The target is a DUF1836 domain-containing protein from Mycoplasmatota, possibly one domain of a longer chain. Its site is built from helices and neighbouring loops, with hydrophobic side chains lying among lysines and small polar residues.

Target sequence: MDSEIQKWINKIEHIKLPRWEELPDIELYSEQVIHYVNQHLGYIFIDHEDIKDSFVTPSMINNYVKHKIMTPPIKKKYKRSHIAFIITITILKQVGSLNDVQKGIIHLTSVYGKVDAYNTFIDFLEQSLLSAVSELKGKPNITYYSKPVSIDLLPLKTATIAFSSIMLSSYLFSKLDIKNT

Starting design, a helical minibinder: RKTRRERADERAEEKLLRVLLYLIQADDFDEKDRRRLRREAERIARKASKKIRRRFQRRLNRILRQLRRSRAQ

The predicted pose of the binder on its target:
């Protein structure tokens, strides 16, 4: 099998994404934030080692601040809450309109608080990625929705499943093109 | 095609969502700045349709409750 996809499978099978309590508890400059996020979450992308692609870029962070999506850093330093926000919005914007993602973040944070909302997002993201690995391995009886969630959490659950599915679908379609050249 | 009213409501909701998104990041603001942002959002909401105003008020009320809980802890 393709060695790149096998490396990804191995990383996801041992997935451990940082929860709120595990995010850096000191304030960081933007370059340090980018390095941290790409180092600790970058491997969730099948082709993350491609030099053209990085999970979070300087321009993404600058746009979040410029367009007043995220509060600005203080003395050029970002807190734990900024890091969690960058992770969350960067992933979710890939599967929903920016307006829908903002509505979801606002709602879930206002109901559960930032810590519980973020940790639940990470839980769902891990579960969705593990399900995608099971699909690749051809395992029977895969269920993305095996555990019921409240109606407030269903948009987050479905969004993380959509993220994993889009990434997997994009990879699988790219494999279909190899034969015709 | 969208009407003029529909386009105006979309712009208003977009602006209101940005203010609400700032307010949920309240760790970065003092009380004075939060009140200023809230007043600005209320001005935008008064000019929006009843539907948009109702959504905004519900969201704002939830945020304010969560912020008070966070401060009490």
């Amino acid at each position: 099998m393709d060695s790149e996809i096998q490396k990804w499978i191995n990383k996801i099978e041992h997935i451990k994404l940082p929860r709120w309590e595990e995010l850096p508890d000191i304030e960081l400059y933007s370059e340090q934030v980018i390095h941290y996020v790409n180092q600790h979450l970058g491997y969730i992308f099948i082709d993350h080692e491609d030099i053209k692609d990085s999970f979070v870029t300087p321009s993404m962070i600058n746009n979040y601040v410029k367009h007043k999506i995220m509060t600005p850093p203080i003395k050029k330093k970002y807190k734990r809450s900024h890091i969690a926000f960058i992770i969350t919005i960067t992933i979710l914007k890939q599967v929903g309109s920016l307006n829908d993602v903002q509505k979801g973040i606002i709602h879930l944070t206002s109901v559960y608080g930032k810590v519980d909302a973020y940790n639940t997002f990470i839980d769902f993201l891990e579960q969705s990625l593990l399900s995608a690995v099971s699909e690749l391995k051809g395992k029977p009886n895969i269920t993305y929705y095996s555990k019921p969630v409240s109606i407030d959490l269903l948009p987050l659950k479905t969004a993380t499943i959509a993220f994993s599915s889009i990434m997997l679908s994009s990879y699988l379609f790219s494999k279909l093109d190899i034969k015709n050249t | 095609r969208k009407t003029r009213r529909e386009r105006a409501d979309e712009r208003a909701e977009e602006k209101l969502l940005r203010v609400l998104l700032y307010l949920i990041q309240a760790d970065d603001f003092d009380e004075k700045d939060r009140r200023r942002l809230r007043r600005e959002a209320e001005r935008i909401a008064r000019k929006a349709s009843k539907k948009i105003r109702r959504r905004f008020q519900r969201r704002l009320n939830r945020i304010l409750r969560q912020l008070r809980r966070s401060r009490a802890q």

All structures and outcomes here are computed predictions, judged at the interface, and none is measured. Every swap is in the binder, and each mutant is made from and compared with the working design, the best so far.

Binder L17 rests on target K103 and I106, Q25 hydrogen-bonds to the backbone of target I69 and T71, and Q66 lies against target S110 and G113. What does L17->M/Q25->T/Q66->S do?

The model finds this mutant less likely to bind, so the start stays. T25 hydrogen-bonds to target T71 but loses the bond to I69, while S66 only grazes the target. Lost packing may outweigh the new bonds, though no single swap can be blamed.

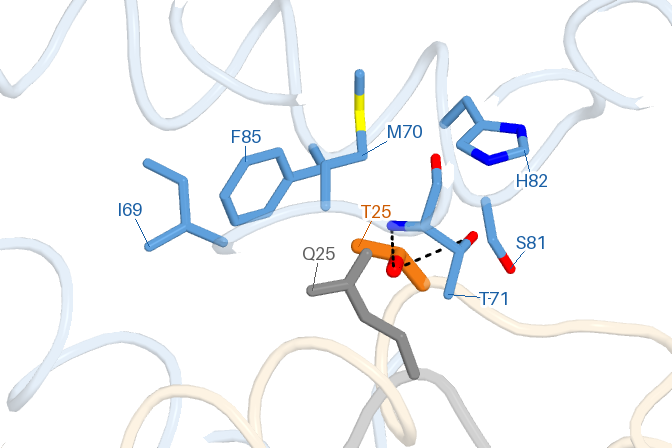
Q25->T beside target I69, M70, T71 and F85, with the old side chain gray, the new one orange and target residues blue. Each close-up shows one of several predicted models, with close polar atoms joined by dashes; the description keeps to bonds found in a majority of the models.

Binder A12 and R36 have no lasting target contact, and R62 leans on target S110. How does A12->L/R36->A/R62->A fare?

Predicted binding is about as likely as before, and the swaps are not kept. L12 and A36 stay clear of the target, and A62 still reaches S110, suggesting that arginine's length and charge are dispensable there.

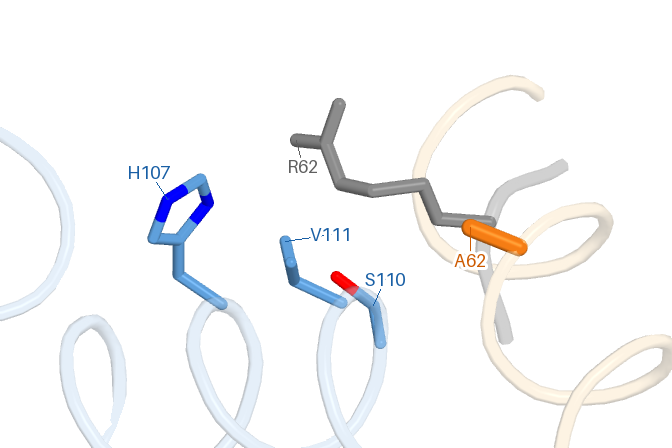
R62->A beside target H107, S110 and V111.

Binder Q25 bonds to the target's I69–T71 loop, D27 forms a salt bridge with target K114, and F29 touches target T71. What follows from Q25->L/D27->A/F29->I?

By the model, binding becomes far less likely, and the mutant cannot be placed reliably. Leucine has no side-chain hydrogen bonds to offer and alanine no charge, so the joint loss of polar anchors is a plausible cause.

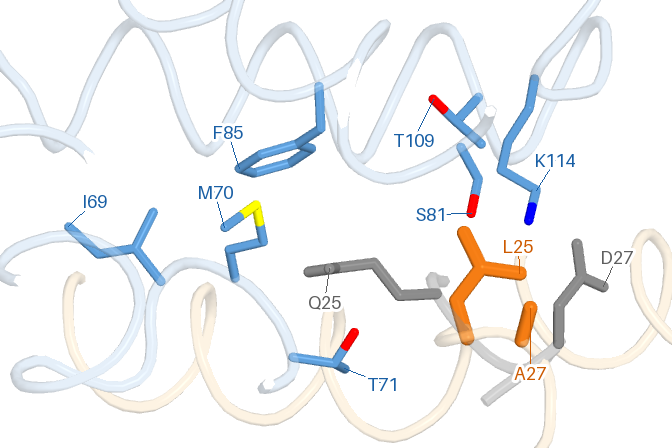
Q25->L and D27->A laid onto the earlier design's pose, near target I69, T71 and K114.

In the binder's third helix, Q66 meets target S110 and G113, while S70 makes no steady contact. What about Q66->M/S70->E?

This mutant is more likely to bind, by the model, and becomes the working design. M66 adds packing on target T109, and E70 hydrogen-bonds to the backbone of target K114. Together they probably secure the end of this helix, though their shares cannot be separated.

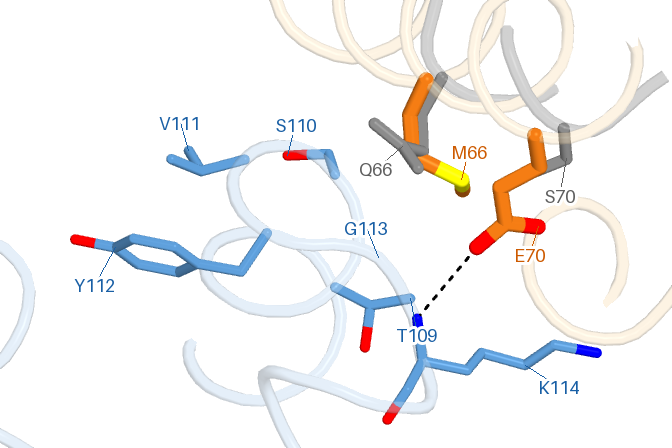
Q66->M and S70->E beside target T109, S110, G113 and K114.

Binder L17 still sits on target K103 and I106, and Q25 on the I69–T71 loop. How does L17->M/Q25->T do on this background?

The predicted chance of binding falls sharply. M17 extends to target N99 and Q102, and T25 bonds to T71, but binder M66 loses target T109 and S110. The swaps may shift the first helix in a way that unseats the third.

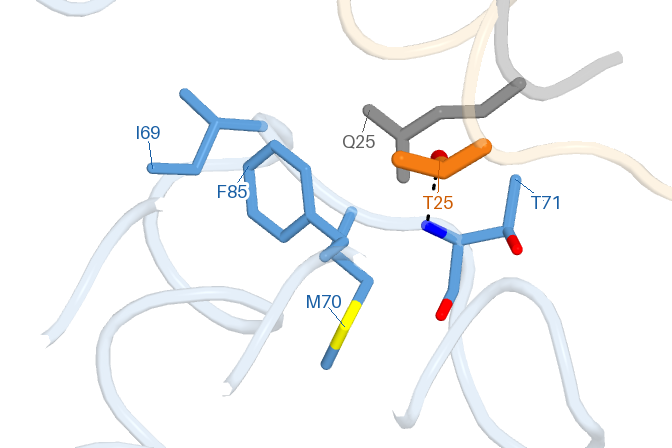
Q25->T beside target I69, M70, T71 and F85.

Binder L20 touches target I106, Y22 covers target K68, M70 and T71, and F29 meets T71. What is the effect of L20->A/Y22->F/F29->L?

The model rates binding about equally likely, so the working design stands. Each replacement keeps its partners, and F22 also reaches target P72. Neither the tyrosine hydroxyl nor full bulk at 20 and 29 appears essential.

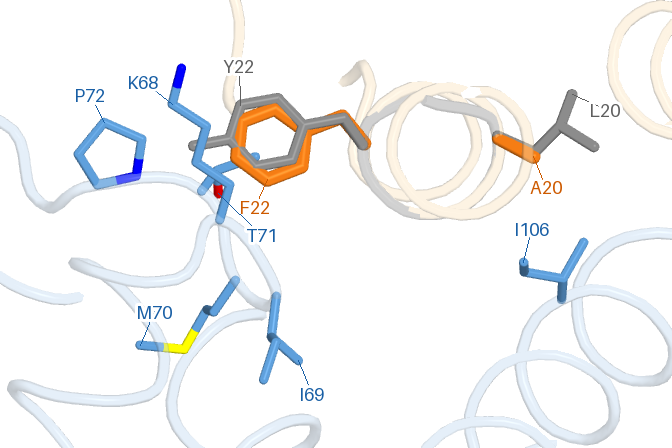
Y22->F and L20->A with target K68, M70, T71, P72 and I106.

Binder L21 nestles among target I69, F85, Q102, I105 and I106, with Y22 and Q25 along the adjoining target loop. Where does L21->V/Y22->D/Q25->K lead?

It leads to a mutant far less likely to bind, for which the model settles on no trustworthy arrangement. Valine may underfill the hydrophobic patch, while aspartate and lysine bring charges close to target M70 and F85. Any of these could contribute.

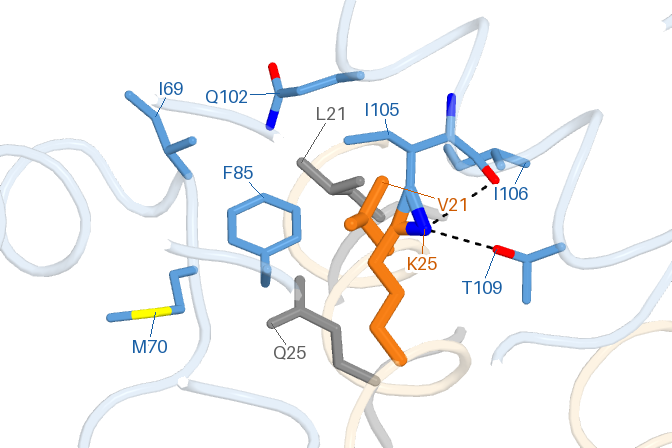
Q25->K and L21->V near target I69, M70, F85, I105 and I106.

Binder Q25 packs on target M70, T71 and F85, while its neighbour A26 has no stable contact. What happens with Q25->T/A26->L?

Binding is less likely, according to the model. T25 again bonds to target T71, and L26 now packs there too, but binder F29 loses T71 and R62 loses target S110. The added leucine may simply displace an existing contact.

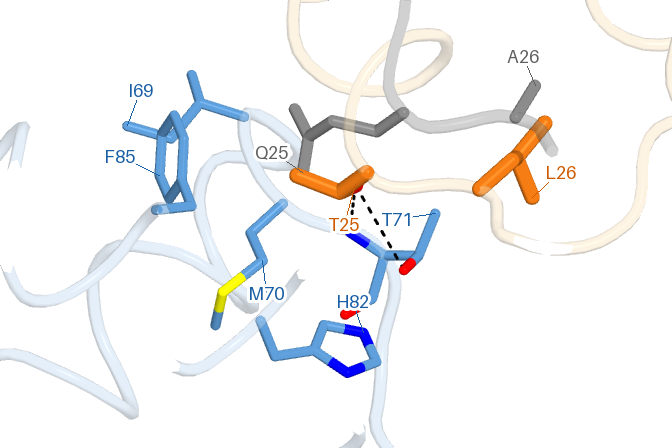
Q25->T and A26->L beside target M70, T71, H82 and F85.

Binder L20 lies on target I106, and I24 on target I105, I106 and T109. What does the model make of L20->H/I24->M?

It judges the mutant far less likely to bind. Both new residues keep the same partners, so the contacts do not explain the drop. A polar ring against I106, or a flexible chain replacing a compact branched one, may fit poorly.

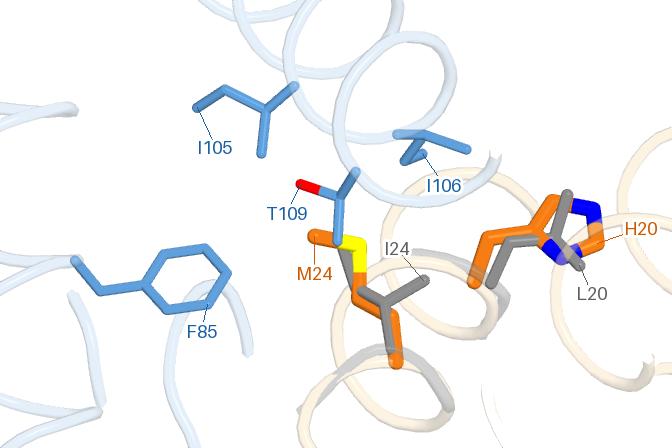
I24->M and L20->H beside target I105, I106 and T109.

Binder R59 only brushes target K103, and R62 packs on target S110. How does R59->V/R62->G turn out?

The modelled likelihood of binding goes down. V59 just reaches target I106, G62 hardly meets S110, and binder R69 loses its bond to the S110 backbone. Since alanine is tolerated at 62, the cause may be a looser helix, as glycine and valine both favor helices less than arginine does.

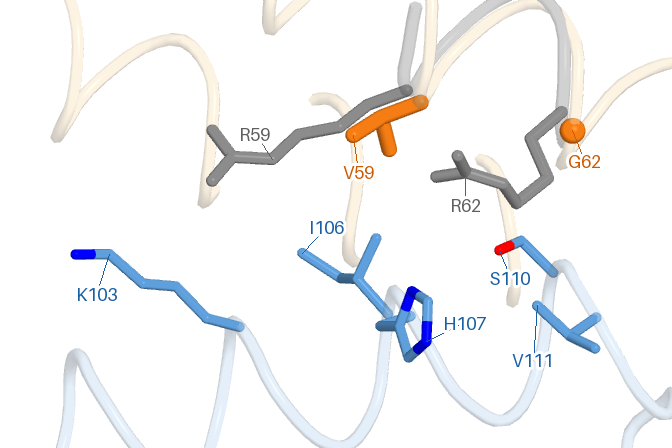
R62->G and R59->V near target K103, I106 and S110.

Binder E14 hydrogen-bonds to target N99, and D27 pairs with target K114. What comes of E14->R/D27->V?

This mutant is predicted to be less likely to bind. R14 scarcely contacts N99, and V27 touches K114 without a salt bridge. Removing acids and adding a base probably suits this lysine-rich surface badly.

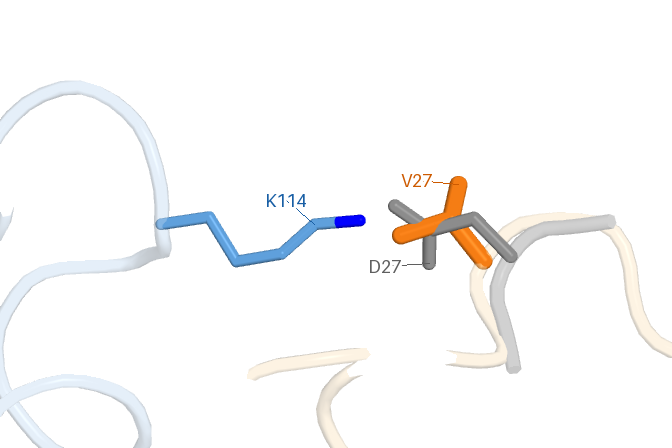
D27->V beside target K114.

Binder L17 contacts target K103 and I106, Q25 holds the I69–T71 loop, and I63 skims target I106 and S110. What does L17->M/Q25->T/I63->L give?

By the model, it is more likely to bind, and all three swaps enter the working design. L63 packs on target T109, while T25 bonds to T71 and packs on M70, H82 and F85. The same background fares much worse with only the first two swaps, so I63->L makes the difference here. Leucine perhaps seats the third helix in a way that accommodates them.

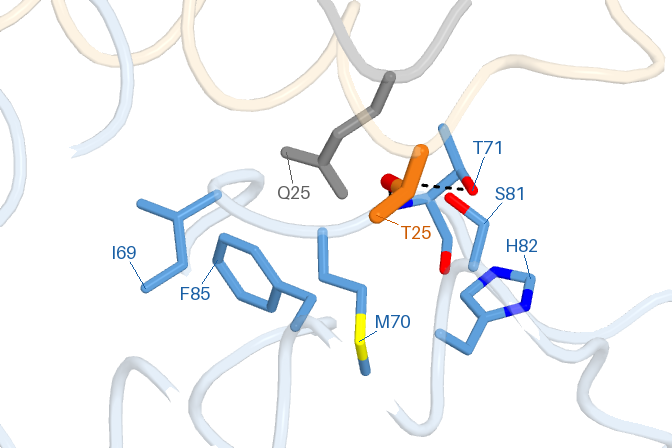
Q25->T beside target M70, T71, H82 and F85.

Binder D28 forms a salt bridge with target K79, R62 rests on target S110, and L63 on target T109. How does D28->E/R62->F/L63->F compare?

The model makes binding far less likely. The phenylalanines reach more of the target, but E28 loses the salt bridge, binder I24 leaves target I105 and I106, and M66 leaves S110. The rings may wedge the binder away from those contacts.

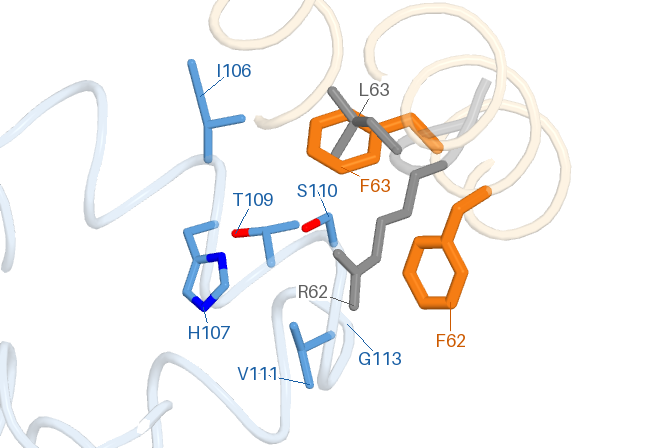
L63->F and R62->F beside target I106, T109, S110 and G113.

Binder Y22 spans target K68, M70, T71 and P72, I24 packs on target I105, I106, T109 and K114, and T25 bonds to T71. What results from Y22->H/I24->Y/T25->W?

Predicted binding is much less likely. H22 bonds to the K68 backbone, but Y24 loses both isoleucines, and W25 abandons T71 for a spot near target W20, S81 and F85. Binder L21 also loses target I69. Large rings at 24 and 25 seem to push the helix out of place.

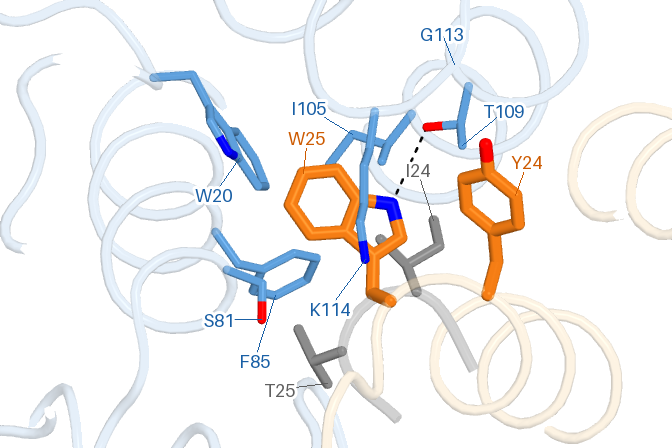
T25->W and I24->Y among target W20, S81, F85, I105, T109 and K114.

Binder Y22 lies along target K68 to P72, R59 grazes target S110, and R65 has no regular contact. What does Y22->R/R59->A/R65->K change?

The mutant is more likely to bind, in the model's estimate, and becomes the working design. R22 hydrogen-bonds to the backbone of target K68 while still packing on K68, M70 and T71. A59 and K65 make no steady contact. The new bond may help, as may shedding the charge at 59, but neither is tested alone.

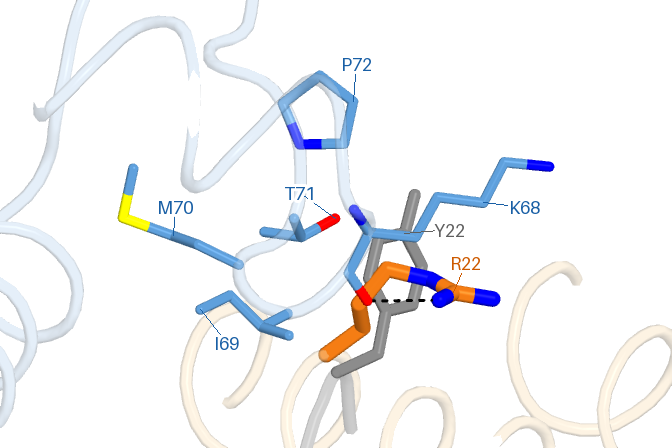
Y22->R beside target K68, M70, T71 and P72.

Binder D28 hydrogen-bonds to target K79 and S81, while E70 forms a salt bridge with target K114 and bonds to the backbone of K114 and V115. What happens with D28->Y/E70->T?

The computed chance of binding drops steeply, and the working design stays. Y28 has no lasting contact, and T70 only skims target G113 and K114. Losing polar anchors at both positions is the likely reason.

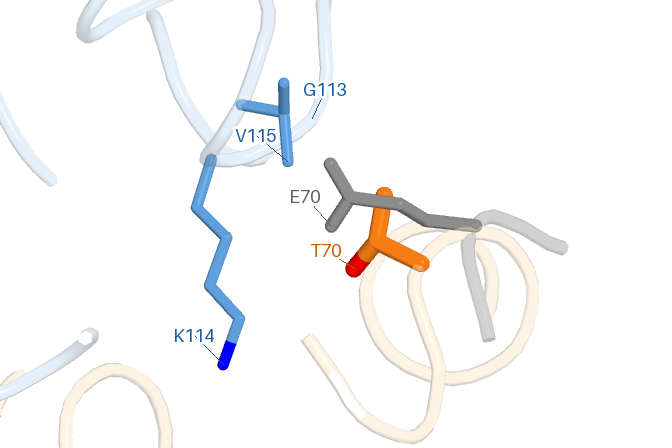
E70->T beside target G113, K114 and V115.

The best design overall carries L17->M/Y22->R/Q25->T/R59->A/I63->L/R65->K/Q66->M/S70->E. By the model, it is far more likely to bind than the start, and its interface is predicted with confidence.

Final design: RKTRRERADERAEEKLMRVLLRLITADDFDEKDRRRLRREAERIARKASKKIRRRFQRALNRLLKMLRRERAQ

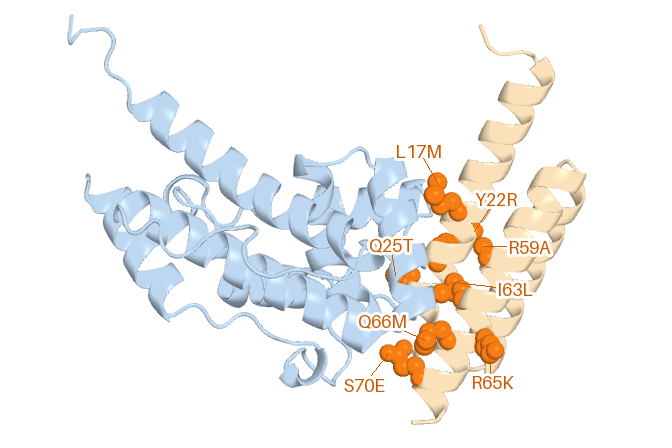
The whole final complex, with the target pale blue, the binder pale orange and side chains that differ from the start as orange spheres.

The predictions favor a first helix with aliphatic side chains, binder M17, L20, L21 and I24, over the patch around target I106. Along the target's K68–T71 loop, they favor a side chain at binder 22 big enough to pack, such as arginine or an aromatic, and a polar one at 25 that can bond to backbone. Threonine serves there only alongside leucine at 63 in these mutants.

On the third helix, they favor L63 and M66 against target T109, S110 and G113. Around the edge, they favor acids, with binder D27 and E70 facing target K114, and D28 facing target K79 and S81.

The predictions disfavor mutants that remove those acids, put large rings at 24, 25 or 63, place histidine at 20 or glycine at 62, or shrink L21 while charging its neighbours. Because these swaps come in groups, each warning is firmer for the combination than for any one residue.